# Shaping a nanobody against a TUDOR domain-containing protein

The target is the hypervirulence associated protein TUDOR domain-containing protein from leotiomyceta.

Target sequence, possibly a single domain: MTEKNQPSSKQGEPIEEGDHVYTRIRGGRHEGDVERIVTTQDEAEEEGVKNPPKVIFTDQKGKRVAHNPGTLDITEEAEHGK

Starting nanobody, numbered sequentially along the chain: QVQLQESGGGLVQAGGSLRLSCAASGSTSNIHSMGWYRQAPGKQRELVAAITSKGSTRYANSVKGRFTISRDNAANTVYLQMNSLKPEDTAVYYCNVLSKLSEDEWDNYWGQGTQVTVSS

Every structure and every effect on binding described here is computed rather than measured.

## Step 1: p.Leu98Trp and p.Glu103Trp

Placing two tryptophans in the binder's CDR3 is predicted to diminish binding sharply. In the starting design, Leu98 rests against target Arg64, and Glu103 forms a salt bridge with target Lys50. The variant cannot be placed reliably on the target, so crowding at 98 and the lost charge pair are only possible causes. The starting design remains the baseline.

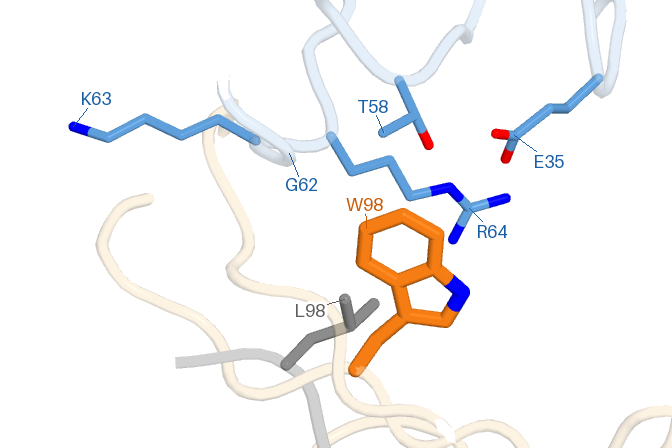
The p.Leu98Trp swap near target Thr58, Lys63 and Arg64, with the old side chain gray, the new one orange and target residues blue. Throughout, dashed lines are the polar contacts of just the one model drawn; the description keeps to bonds found in a majority of the models.

## Step 2: p.His32Phe and p.Trp106Phe

With phenylalanine at 32 in CDR1 and at 106 in CDR3, the modelled interface improves. His32 only grazes target Glu46, Glu47 and Gly48, whereas Phe32 packs against all three. Phe106 keeps the tryptophan's contacts with target Val49 and Arg64, including a backbone hydrogen bond to the latter, and trades target Val65 and Ala66 for Gly48.

Glycine leaves its backbone exposed, which may suit a flat, nonpolar ring. Neither swap can be credited alone, and both enter the baseline.

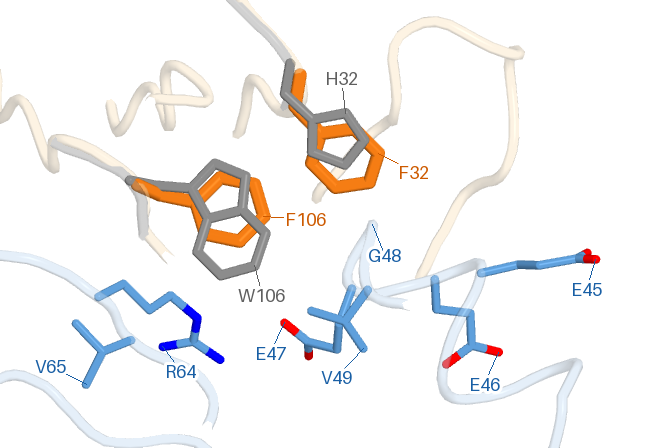
The p.His32Phe and p.Trp106Phe swaps with target Glu45 through Val49, Arg64 and Val65.

## Step 3: p.Ser56Asp and p.Lys100Gln

Aspartate at 56 in CDR2, together with glutamine at 100 in CDR3, is expected to hurt badly. In the baseline, Ser56 brushes target Glu46, and Lys100 donates a hydrogen bond to the backbone of target Gly48. No dependable complex emerges for the variant. Both swaps make the binder more negative near an acidic stretch of the target, so repulsion is plausible.

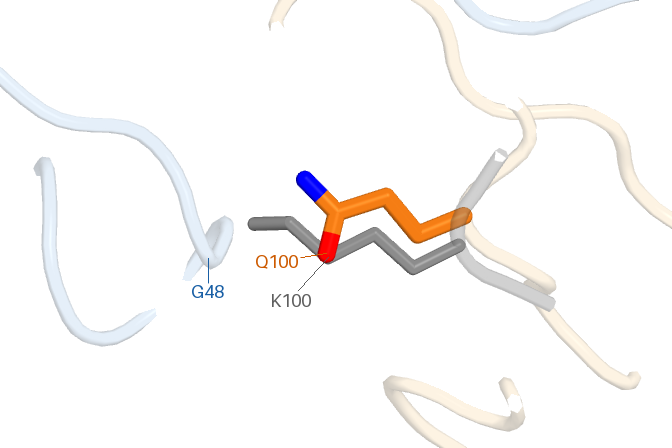
The p.Lys100Gln swap beside target Gly48, with the variant superimposed on the baseline's pose.

## Step 4: p.Leu98Tyr and p.Asn108Phe

Aromatic rings at CDR3 positions 98 and 108 are predicted to be strongly deleterious. Leu98 lies against target Arg64, which Asn108 also touches lightly, along with target Thr58 and Gly62. Two larger side chains may overfill this area, although the variant's position is too uncertain to confirm that.

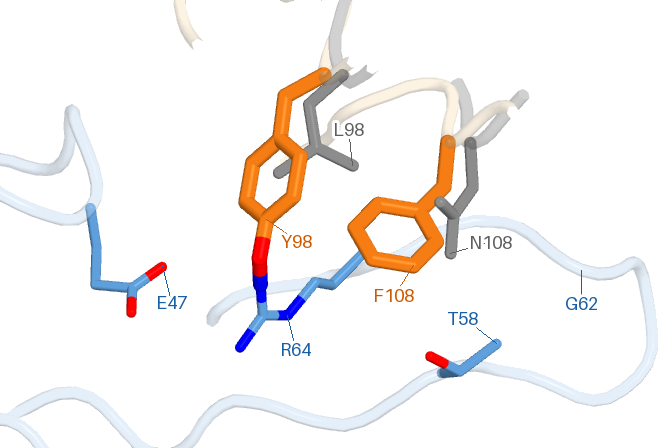
The p.Leu98Tyr and p.Asn108Phe swaps with target Glu47, Thr58, Gly62 and Arg64.

## Step 5: p.Phe32Gln and p.Leu98Glu

A binder with glutamine at 32 and glutamate at 98 comes out far behind in the prediction. The swaps replace nonpolar side chains that cover target Glu46 through Gly48 and target Arg64, respectively. Glutamate could in principle pair with that arginine, but no credible binding mode appears. Nonpolar packing may matter more here than a matching charge.

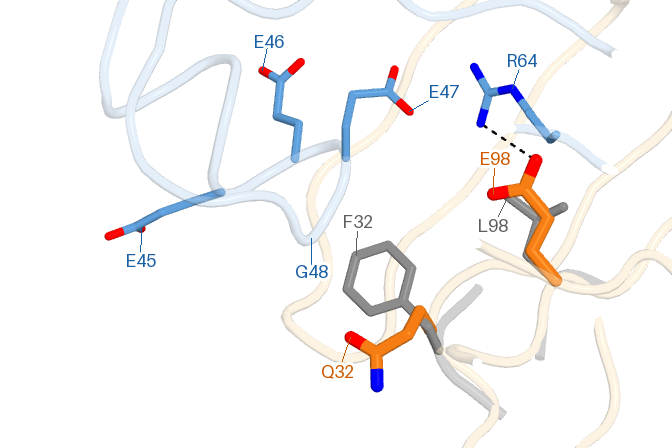
The p.Phe32Gln and p.Leu98Glu swaps with target Glu45 through Gly48 and Arg64.

## Step 6: p.Leu98Gly and p.Ser99Thr

Changing these CDR3 neighbours to glycine and threonine is predicted to diminish binding greatly. Ser99 has no stable partner on the target, while glycine at 98 removes the side chain that meets target Arg64. Lost packing or a looser loop could be responsible, but there is no trustworthy complex to inspect.

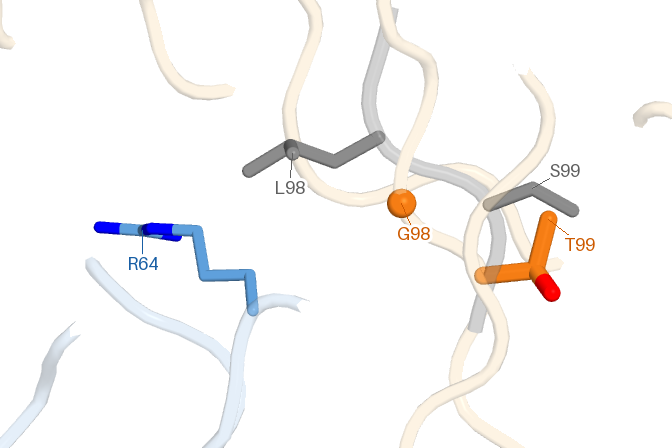
The p.Leu98Gly and p.Ser99Thr swaps with target Arg64.

## Step 7: p.Ser56Ala and p.Asp104Thr

Alanine at 56 with threonine at 104 in CDR3 is predicted to be neutral. Ala56 gives up a faint contact with target Glu46. Thr104 loses the aspartate's salt bridge to target Lys54 and its packing against target Ala66, yet keeps the backbone hydrogen bond to Ala66. This suggests that the salt bridge is dispensable. The baseline from step 2 stays.

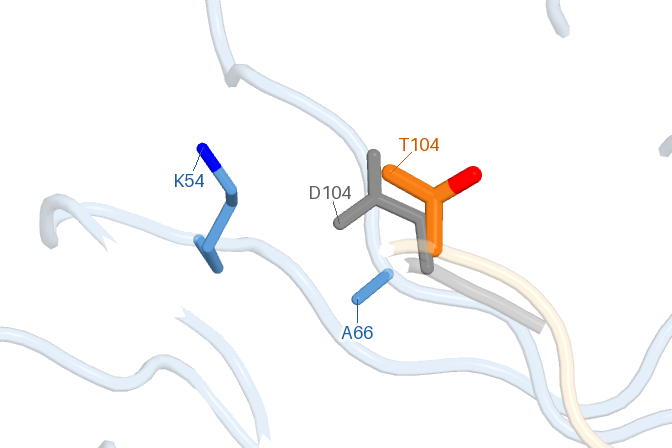
The p.Asp104Thr swap with target Lys54 and Ala66.

## Step 8: p.Leu101Trp and p.Glu105Trp

When CDR3 positions 101 and 105 both become tryptophan, the modelled interface deteriorates markedly. Both original residues lean on target Lys63. Trp105 keeps that contact and adds target Val65, but Trp101 finds no lasting partner.

Elsewhere, binder Asp104 stops packing against target Ala66, while binder Arg58 gains a salt bridge to target Glu46. The gains apparently fail to offset a disturbed CDR3 fit.

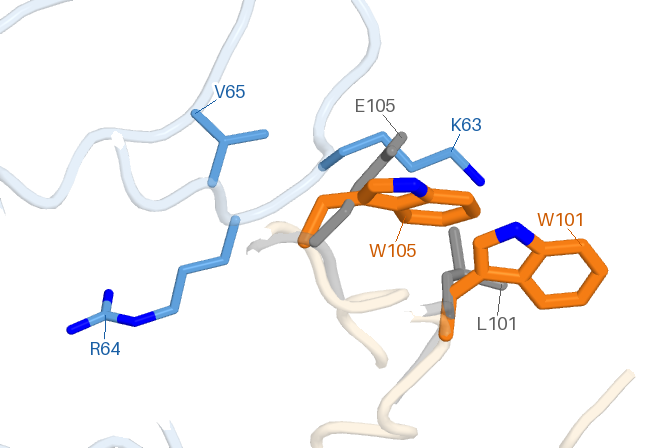
The p.Leu101Trp and p.Glu105Trp swaps with target Lys63, Arg64 and Val65.

## Step 9: p.Arg58Lys and p.Leu98Glu

Lysine at 58 in CDR2, paired with glutamate at 98, is expected to hurt severely. Baseline Arg58 packs against target Glu46 and forms a salt bridge with target Glu47, despite the like charge of target Arg36 nearby. The variant has no convincing placement. Because lysine preserves the charge, suspicion falls on losing Leu98 beside target Arg64, though the two effects cannot be separated.

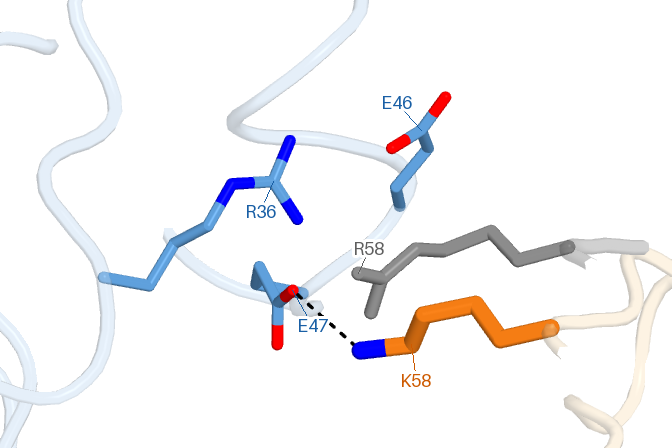
The p.Arg58Lys swap with target Arg36, Glu46 and Glu47.

## Step 10: p.Arg58Glu and p.Asn108Gln

Reversing the charge at 58 and lengthening the amide at 108 leaves predicted binding about level. Glu58 forms a salt bridge with target Arg36 but sits near the like charges of target Glu46 and Glu47. Gln108 reaches far enough to hydrogen-bond with target Thr58 and the backbone of target Gly62. Binder Asp104 also gains a hydrogen bond to the backbone of target Lys50.

A gain at 108 may be cancelling a cost at 58. The baseline is unchanged.

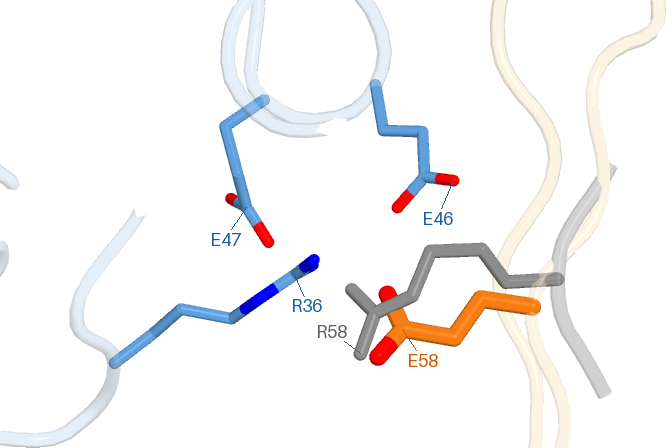
The p.Arg58Glu swap with target Arg36, Glu46 and Glu47.

## Step 11: p.Arg58Gln and p.Asp104Arg

The combination of Gln58 and Arg104 comes out behind in the prediction. Gln58 loses the salt bridge to target Glu47 and only skims target Arg36 and Glu46. Arg104 retains just the backbone bond to target Ala66, and puts a positive charge where aspartate paired with target Lys54. Threonine sheds the same contacts in step 7 without evident cost, which points to the new charge or to weaker contact at 58.

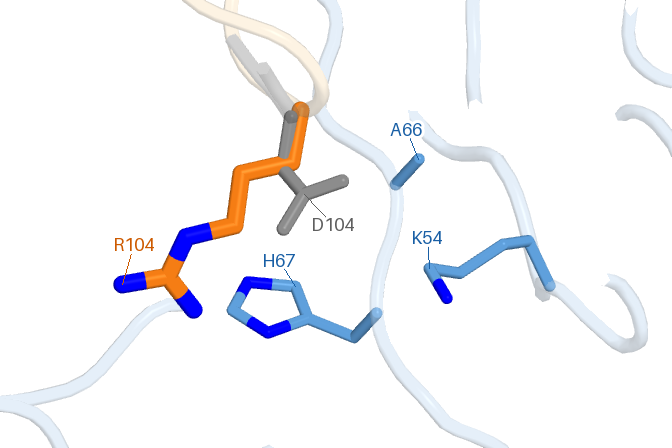
The p.Asp104Arg swap with target Lys54, Ala66 and His67.

## Step 12: p.Leu98Ile and p.Phe106His

Isoleucine at 98 with histidine at 106 is predicted to be highly deleterious. Ile98 still meets target Arg64, and binder Asn108 now packs there too. His106 keeps its backbone bond to target Arg64 and adds a hydrogen bond to the backbone of target Gly48, but no longer packs against target Val49 or Arg64. A polar ring may fit less well, although these modest changes do not fully explain so large a drop.

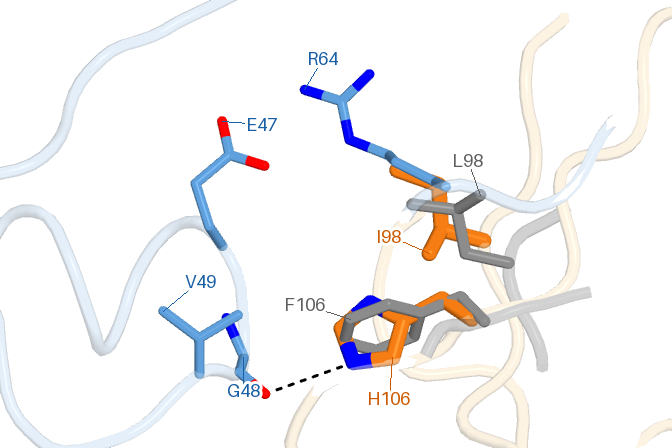
The p.Leu98Ile and p.Phe106His swaps with target Glu47, Gly48, Val49 and Arg64.

## Step 13: p.Lys54Ser and p.Asn108Gln

Serine at 54 in the binder's CDR2, along with glutamine at 108, is predicted to boost binding. Position 54 makes no consistent target contact before or after. Gln108 again turns glancing contacts into hydrogen bonds with target Thr58 and the backbone of target Gly62. Its extra methylene offers the visible explanation, but an indirect contribution from Ser54 remains possible. Both swaps join the baseline.

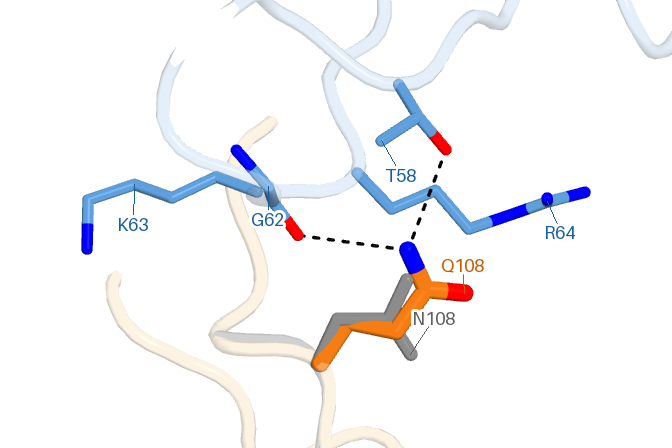
The p.Asn108Gln swap with target Thr58, Gly62, Lys63 and Arg64.

## Step 14: p.Ser56Ile and p.Asp104Asn

Introducing isoleucine at 56 and asparagine at 104 is expected to help. Ser56 has no steady partner in this baseline, whereas Ile56 lies against Glu45 and Glu46 in the target's helix. Even glutamates offer nonpolar surface along their carbon chains.

Asn104 gives up the salt bridge to target Lys54 but keeps both packing and backbone bonding with target Ala66. Binder Phe106 loses contact with target Val49. The added helix packing plausibly outweighs these losses, and both swaps are carried forward.

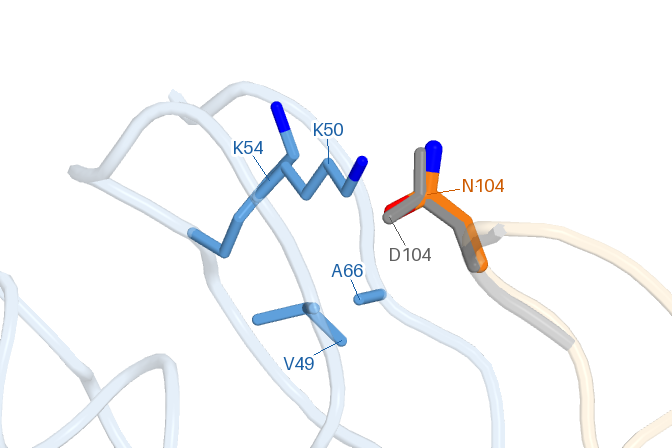
The p.Asp104Asn swap with target Val49, Lys50, Lys54 and Ala66.

## Step 15: p.Ile56Ser and p.Gln108Asn

On returning to serine at 56 and asparagine at 108, the modelled interface deteriorates. Packing against target Glu45 and Glu46 disappears, as does the hydrogen bond to target Thr58, although binder Phe106 regains target Val49. This supports the value of longer reach at one or both positions, and the baseline keeps Ile56 and Gln108.

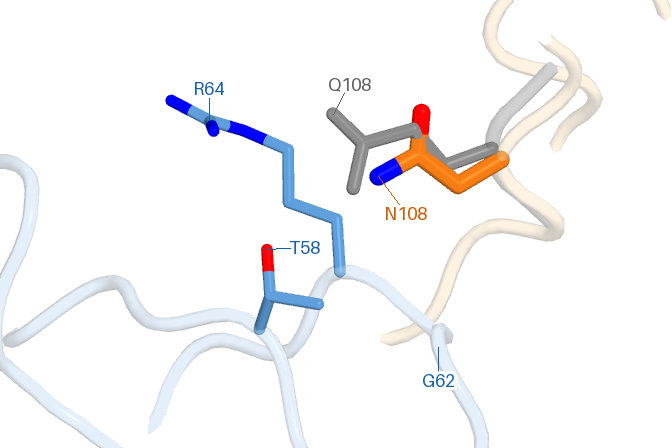
The p.Gln108Asn swap with target Thr58, Gly62 and Arg64.

## Step 16: p.Arg58Lys and p.Phe106Tyr

Lysine at 58 plus tyrosine at 106 is predicted to diminish binding substantially. Lys58 preserves the salt bridge to target Glu47 but loses arginine's packing against target Arg36 and Glu46. Tyr106 stops packing against target Arg64 and hydrogen-bonds to the backbone of target Gly48, while binder Lys100 loses its own bond there. As with histidine, a polar ring may be trading useful packing for a hydrogen bond. Neither swap is kept.

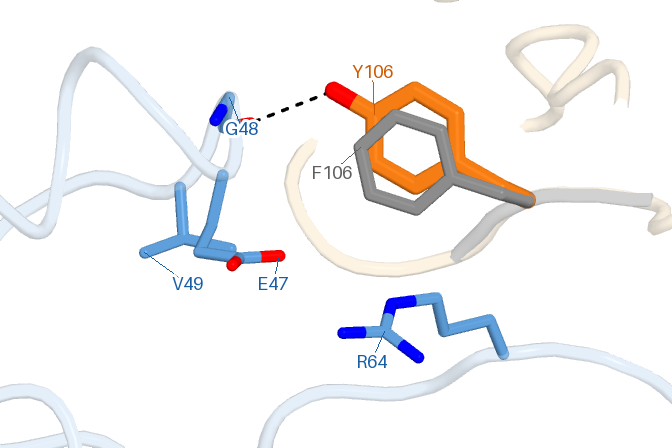
The p.Phe106Tyr swap with target Glu47, Gly48, Val49 and Arg64.

## The resulting design

The best design is the baseline from step 14, carrying p.His32Phe, p.Lys54Ser, p.Ser56Ile, p.Asp104Asn, p.Trp106Phe and p.Asn108Gln. It comes out far ahead of the start in the prediction, with moderate confidence in its modelled interface.

Final sequence: QVQLQESGGGLVQAGGSLRLSCAASGSTSNIFSMGWYRQAPGKQRELVAAITSSGITRYANSVKGRFTISRDNAANTVYLQMNSLKPEDTAVYYCNVLSKLSENEFDQYWGQGTQVTVSS

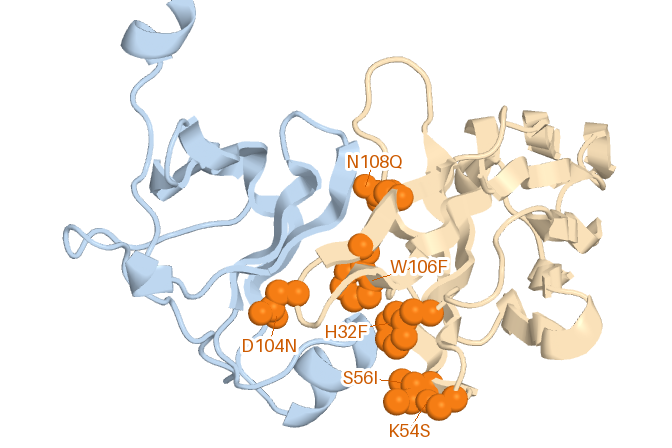
The whole final complex, with the target pale blue, the binder pale orange and side chains that differ from the start as orange spheres.

## What this target wants

Along target Glu45 through Gly48, the predictions favor nonpolar packing from binder Phe32 and Ile56, supported by the salt bridge from Arg58 and the hydrogen bond from Lys100. Along the target's strands, they favor leucines at binder positions 98 and 101, phenylalanine at 106 and a glutamine at 108 that reaches target Thr58. Binder residues 104 and 106 supply backbone hydrogen bonds to target Ala66 and Arg64, and a small, uncharged polar side chain suffices at 104.

Because the swaps come in pairs, the cautions are inferences. Every variant that replaces Leu98 falls far behind in the prediction. The models also disfavor pairs that put a polar ring at 106, lysine at 58, arginine at 104 or tryptophans at 101 and 105, as well as making positions 56 and 100 more negative beside the target's acidic helix.